The target is Plasmid stabilization protein, from Bacteria.

Target sequence: MNIRLLEPAQTELDGAIEWYASQAPGLGQAFLLETLKTLKLISQFPNAWHPLSPTLRRCRLNRFPYSIIYSADESDLLVIAVAHQHRKPQYWKNRVQAR

Starting nanobody binder, numbered sequentially: QVQLVESGGGLVQAGDSLRLSCAASGRTFSIHSMAWFRQAPGKEREFVAAITLSSGRTYYADSVRGRFTISKDNAKNTVNLRMNSLKSEDTAIYYCAASTTRNISLIFDPEAYDYWGQGTQVTVSS

A model of the two together, with the target as the first chain:
């Protein structure tokens, strides 16, 4: 399964890594590694996580107050957001557009 | 175009230290991260350490954390790997690599690195 991040999701991931790296040595890498582990779990079990809509799901990180908002089909995992729990609910809603 | 040249490899005894250097030349403004990978005979190339050039954030494989230190010298476009407390398991060809992607989720993935040096041999005898 191919993992892709929308540009805003990539920006969120990068920003979180930099923020945690500024807080303690090694913490930015710990956030990245847990994010990658979570994406791997999503790839293995794409339908196991909390549904948000017919096409969107949420998977929480264990050690950080973040969730992966994603859409998956048989070949692709698309990360819509790397969302902090204190952000406005569904602030990423407009990133997914109907044609 | 970017060229990467490693130096500093050699034969050392277990417990010794060694410093590798990687000099980058060419269109270096396009590089966002640099890394060291290594490959032992019969094994896959594995991640060792990386540094982001703008922020200076560092990343390490678990097997080298606490023993190896990656650093950059902005004035010389050089990235260094100081390897302390070397073990026989550290024996490998060490490759410098550079990536033009800003996507940090790929920092451990050798496929995300666009430019590679020729490698320098590090041999640690017991």
């Amino acid at each position: 399964m191919n993992i892709r991040l929308l540009e805003p999701a990539q920006t969120e991931l990068d920003g979180a890594i930099e923020w945690y790296a500024s807080q303690a040595p090694g913490l930015g890498q710990a956030f990245l590694l847990e994010t990658l582990k979570t994406l791997k779990l999503i790839s293995q079990f794409p339908n196991a996580w909390h549904p948000l809509s017919p096409t969107l799901r949420r998977c929480r990180l264990n050690r950080f107050p973040y969730s992966i908002i994603y859409s998956a089909d048989e070949s692709d995992l698309l990360v819509i957001a790397v969302a902090h729990q204190h952000r406005k609910p569904q602030y990423w809603k407009n990133r997914v557009q109907a044609r | 175009q970017v060229q990467l040249v490693e130096s500093g490899g050699g034969l050392v005894q277990a417990g010794d230290s060694l410093r590798l250097s990687c000099a980058a030349s060419g269109r270096t403004f396009s590089i966002h991260s640099m890394a060291w990978f290594r490959q032992a005979p019969g094994k896959e190339r594995e991640f060792v350490a990386a540094i982001t050039l703008s922020s200076g954030r560092t990343y390490y494989a678990d097997s080298v954390r606490g023993r190896f230190t990656i650093s950059k010298d902005n004035a010389k476009n050089t990235v260094n790997l100081r390897m302390n407390s070397l073990k026989s398991e550290d024996t490998a060809i060490y490759y410098c690599a550079a990536s033009t992607t800003r996507n940090i989720s790929l920092i451990f993935d050798p496929e995300a690195y666009d430019y590679w040096g020729q490698g320098t041999q590090v041999t640690v005898s017991s």

All structures and binding effects here are computed, and none has been measured.

## Candidate 1

Does I to T at position 104, in the binder's CDR3, strengthen or weaken the predicted complex?

Result: Weakens it, in the prediction. Neither version docks in a reliable position, so no contact explains the difference and it says little about this site. The starting design remains the running best.

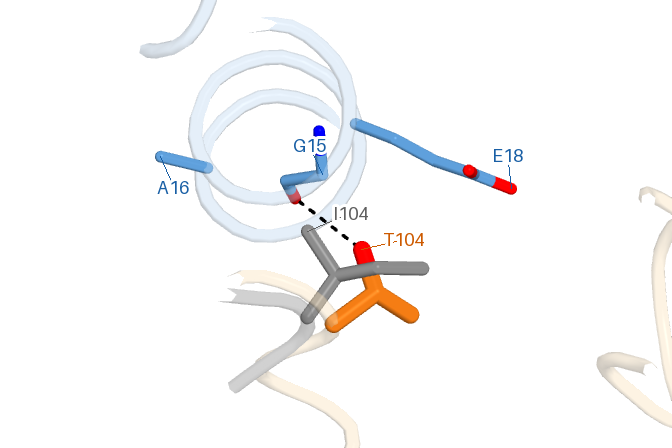
I to T at position 104 near target G15, A16 and E18, with the old binder laid onto the new pose; in close-ups the old side chain is gray, the new one orange and target residues blue. These views use one predicted model apiece and draw its polar contacts as dashes; the description keeps to bonds found in a majority of the models.

## Candidate 2

R to V at position 57, in CDR2: good idea or bad idea for binding?

Result: Good idea; predicted affinity rises sharply. The binder goes from an uncertain placement to a defined one, with V57 against the target's helical I17, E18 and A21. A compact hydrophobic group probably fits this surface better than long, charged arginine. V57 joins the running best.

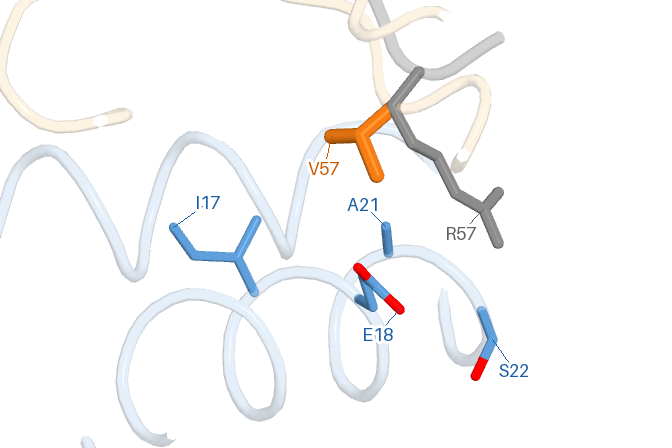
R to V at position 57, with target I17, E18, A21 and S22.

## Candidate 3

Does N to D at position 103, in CDR3, leave the binder binding better or worse than the running best?

Result: Much worse, as modelled. N103 only grazes target Q10, yet with D103 the docking becomes uncertain. The added negative charge may be repelled by the target's nearby E7 and D14. N103 stays.

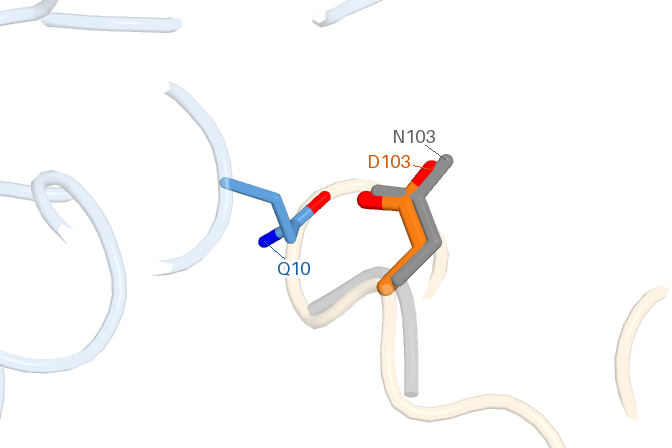
N to D at position 103, laid onto the earlier pose beside target Q10.

## Candidate 4

Gain, loss or no change from Y to T at position 59, in CDR2?

Result: A large predicted loss. Y59 rests against target Q29 and L32, while the T59 variant has no dependable binding position. Threonine is probably too short to replace the ring's broad surface.

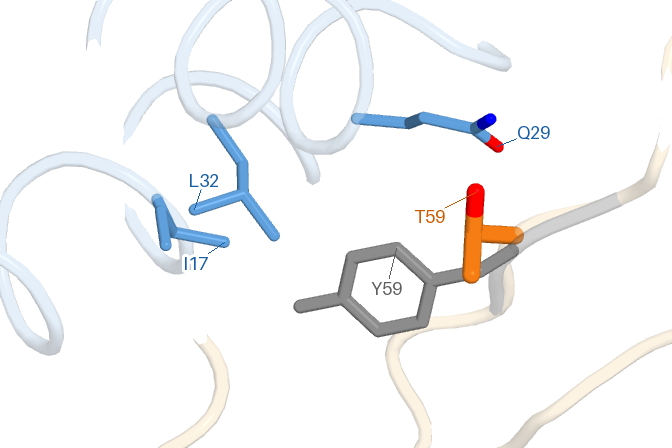
Y to T at position 59, laid onto the earlier pose with target I17, Q29 and L32.

## Candidate 5

Does Y to H at position 59 strengthen binding to the target?

Result: No, predicted binding gets much weaker. Histidine keeps a ring, but a well-defined complex no longer emerges. Its smaller, more polar ring seems a poor substitute for tyrosine against target Q29 and L32.

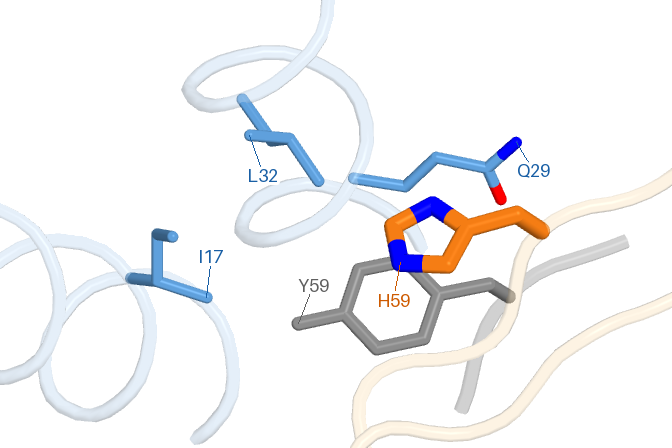
Y to H at position 59, with target I17, Q29 and L32.

## Candidate 6

Does S to K at position 55, in CDR2, strengthen or weaken the complex?

Result: Weakens it, by prediction. Both residues lie against target E18, and lysine forms no salt bridge despite its opposite charge. Meanwhile the binder's V57 loses contact with target I17 and E18, which may account for the drop. S55 stays.

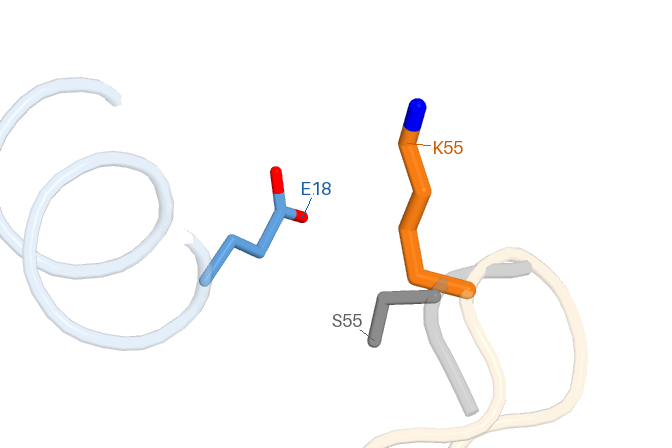
S to K at position 55, beside target E18.

## Candidate 7

Is Y to E at position 59 a good or a bad idea for binding?

Result: Bad idea; expected binding drops steeply. Tyrosine's packing against target Q29 and L32 gives way to an uncertain placement. A carboxylate prefers water and is probably costly to bury beside leucine.

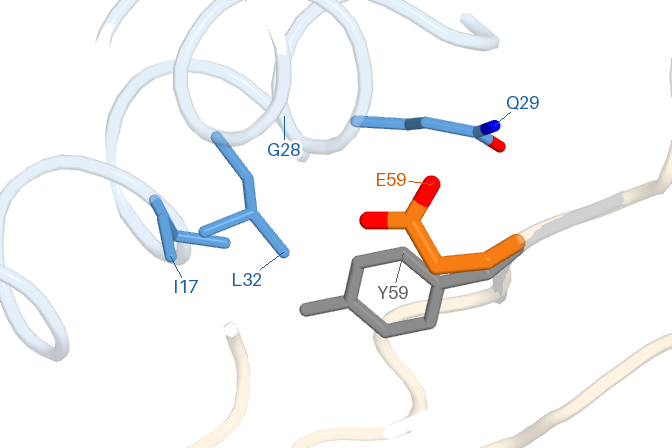
Y to E at position 59, laid onto the earlier pose with target I17, G28, Q29 and L32.

## Candidate 8

Is binding better or worse than the running best after Y to R at position 59?

Result: Far worse, in the model. Arginine has the length to reach target Q29 and L32, but again the binder finds no convincing position. With both charges faring badly, the site appears to prefer a large neutral surface. Y59 stays.

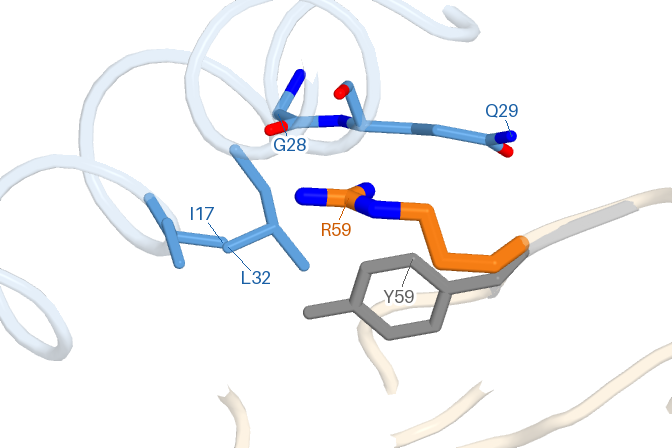
Y to R at position 59, laid onto the earlier pose with target I17, G28, Q29 and L32.

## Candidate 9

Gain, loss or no change from I to T at position 104, now with V57 present?

Result: A large predicted gain. I104 contacts target L13, I17 and L32. T104 keeps only L13 of these but adds a hydrogen bond to target D14, so its hydroxyl appears to suit this border between hydrophobic and polar surface.

The same mutation did harm in candidate 1, suggesting that its benefit depends on V57 helping to seat the binder. T104 is carried forward.

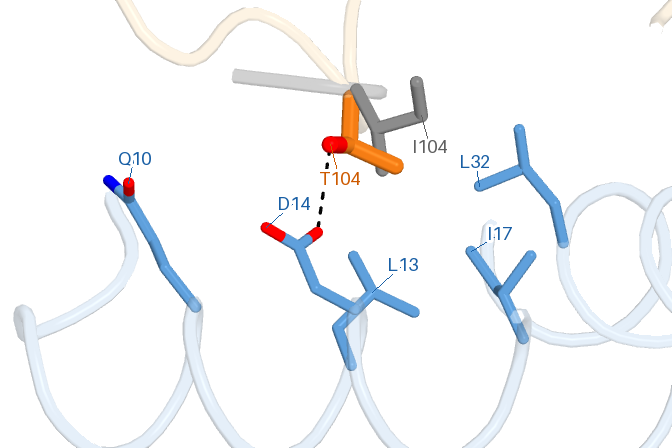
I to T at position 104, with target Q10, L13, D14, I17 and L32.

## Candidate 10

Does V to L at position 57 strengthen binding?

Result: No, modelled binding gets weaker. Leucine keeps target E18 but trades A21 for I17. Elsewhere, binder Y59 gains target I17 and binder T104 gains L32, while S55 leaves E18. These exchanges do not clearly explain the loss, though the larger side chain may shift the fit. V57 stays.

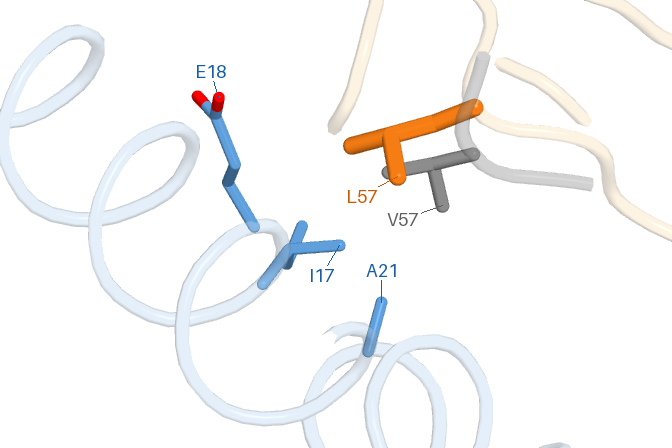
V to L at position 57, with target I17, E18 and A21.

## Candidate 11

Does R to K at position 102, in CDR3, strengthen or weaken the complex?

Result: Weakens it greatly, as computed. R102 forms salt bridges with target E7 and D14, hydrogen-bonds to T11 and lies against Q10. K102 merely brushes Q10 and D14, and a new contact between binder T104 and target I17 does not compensate.

Lysine keeps the charge, but its single amine apparently cannot serve several partners as arginine's broad guanidinium group does. R102 stays.

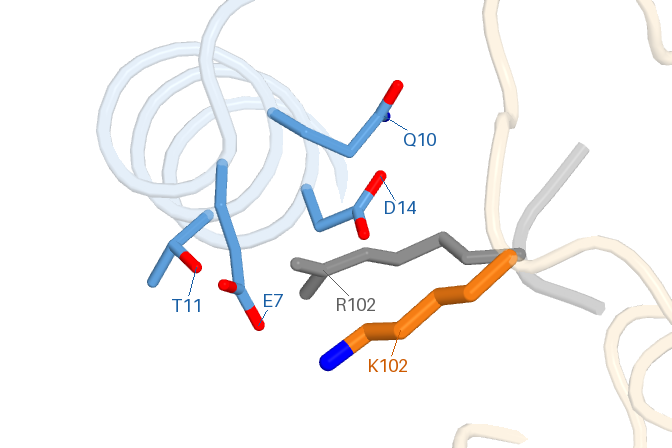
R to K at position 102, with target E7, Q10, T11 and D14.

## Candidate 12

S to I at position 105, in CDR3: good idea or bad idea?

Result: Good idea; predicted affinity rises. Serine makes only glancing contact with target L5, L13, L32 and L36. Isoleucine settles against strand residues I3 and L5 and helical L36, probably filling hydrophobic space that serine leaves open. Binder T104 also gains a hydrogen bond to target Q10 and contact with L32. I105 joins the running best.

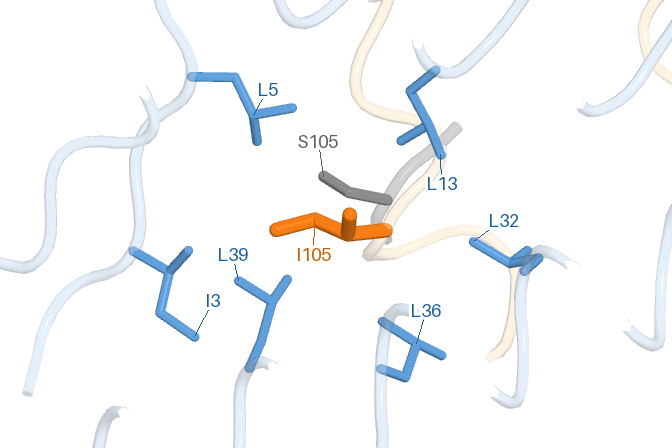
S to I at position 105, with target I3, L5, L13, L32, L36 and L39.

## Candidate 13

Does I to L at position 105 leave binding better or worse than the running best?

Result: Neither; predicted binding looks about equal. Leucine keeps target L5 and L36, gives up I3 and reaches L13 and L39. Hydrophobic bulk seems to matter more here than the exact branching. I105 is retained.

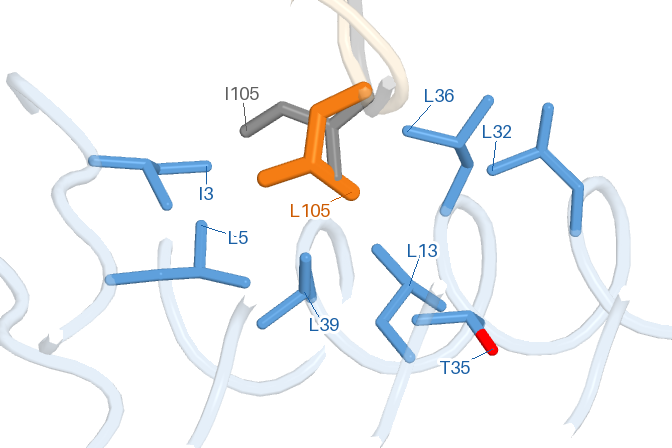
I to L at position 105, with target I3, L5, L13, L32, T35, L36 and L39.

## Candidate 14

Gain, loss or no change from Y to L at position 59?

Result: A large computed loss. Leucine still meets target Q29 and L32, but the binder's F108 loses its contact with Q29. Hydrophobicity alone seems insufficient, and tyrosine's shape may also support neighboring contacts. Y59 stays.

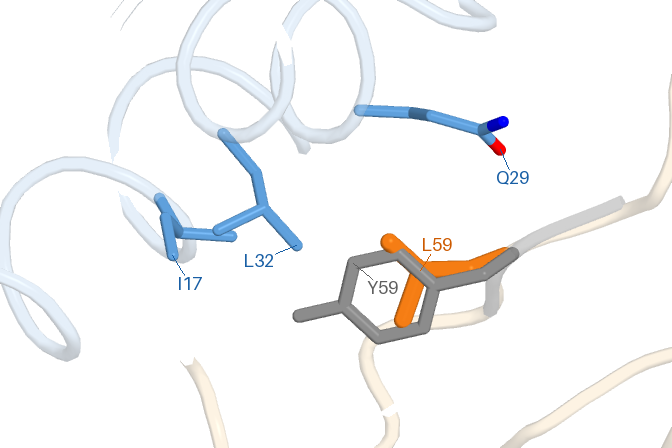
Y to L at position 59, with target I17, Q29 and L32.

## Candidate 15

Does N to H at position 103 strengthen binding?

Result: No, predicted binding stays about the same. N103 skims target L5 and Q10, while H103 makes no lasting contact. Those light contacts seem dispensable, which supports charge as the trouble with aspartate in candidate 3. N103 is retained.

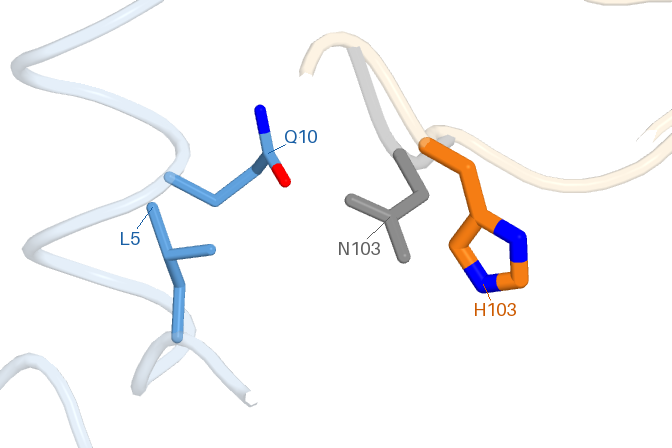
N to H at position 103, with target L5 and Q10.

## Candidate 16

With T104 and I105 present, does S to K at position 55 strengthen or weaken the complex?

Result: Does neither, in the prediction. Lysine lies against target E18 as serine does, again without a salt bridge. Unlike in candidate 6, no other contacts are lost, perhaps because CDR3 now holds the binder more steadily. S55 is retained.

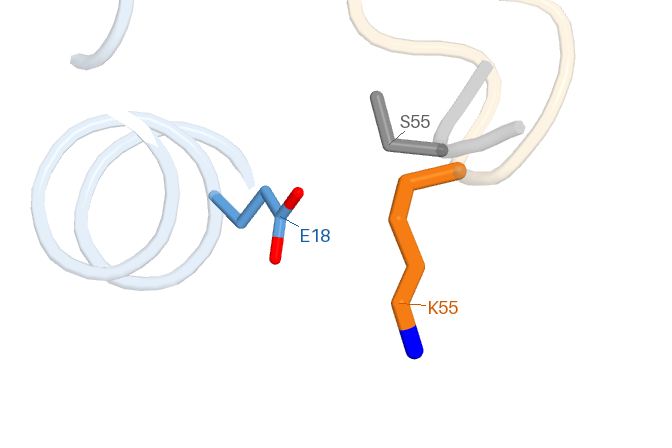
S to K at position 55, beside target E18.

## What the predictions favor

The best design overall is candidate 12, carrying R to V at position 57, I to T at position 104 and S to I at position 105. It has a confidently modelled interface and is predicted to bind far better than the start.

Final sequence: QVQLVESGGGLVQAGDSLRLSCAASGRTFSIHSMAWFRQAPGKEREFVAAITLSSGVTYYADSVRGRFTISKDNAKNTVNLRMNSLKSEDTAIYYCAASTTRNTILIFDPEAYDYWGQGTQVTVSS

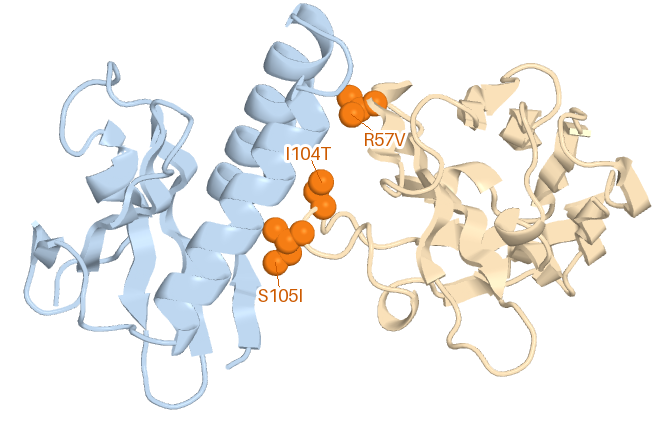
The final complex, with the target pale blue, the binder pale orange and side chains that differ from the start as orange spheres.

In CDR3, the predictions favor arginine at 102 to span target E7 and D14, threonine at 104 to hydrogen-bond with Q10 and D14, and isoleucine or leucine at 105 for the hydrophobic patch around L5 and L36. Binder F108, never varied, covers target Q29, L32, L33 and L36.

In CDR2, they favor compact valine at 57 against target E18 and A21, and tyrosine at 59 against Q29 and L32. The backbone of the binder's framework residue Y60 adds a hydrogen bond to target Q29.

They disfavor every tested replacement of Y59, arginine or leucine at 57, lysine at 102 and aspartate at 103. Lysine at 55 offers no predicted benefit, even beside the target's acidic E18.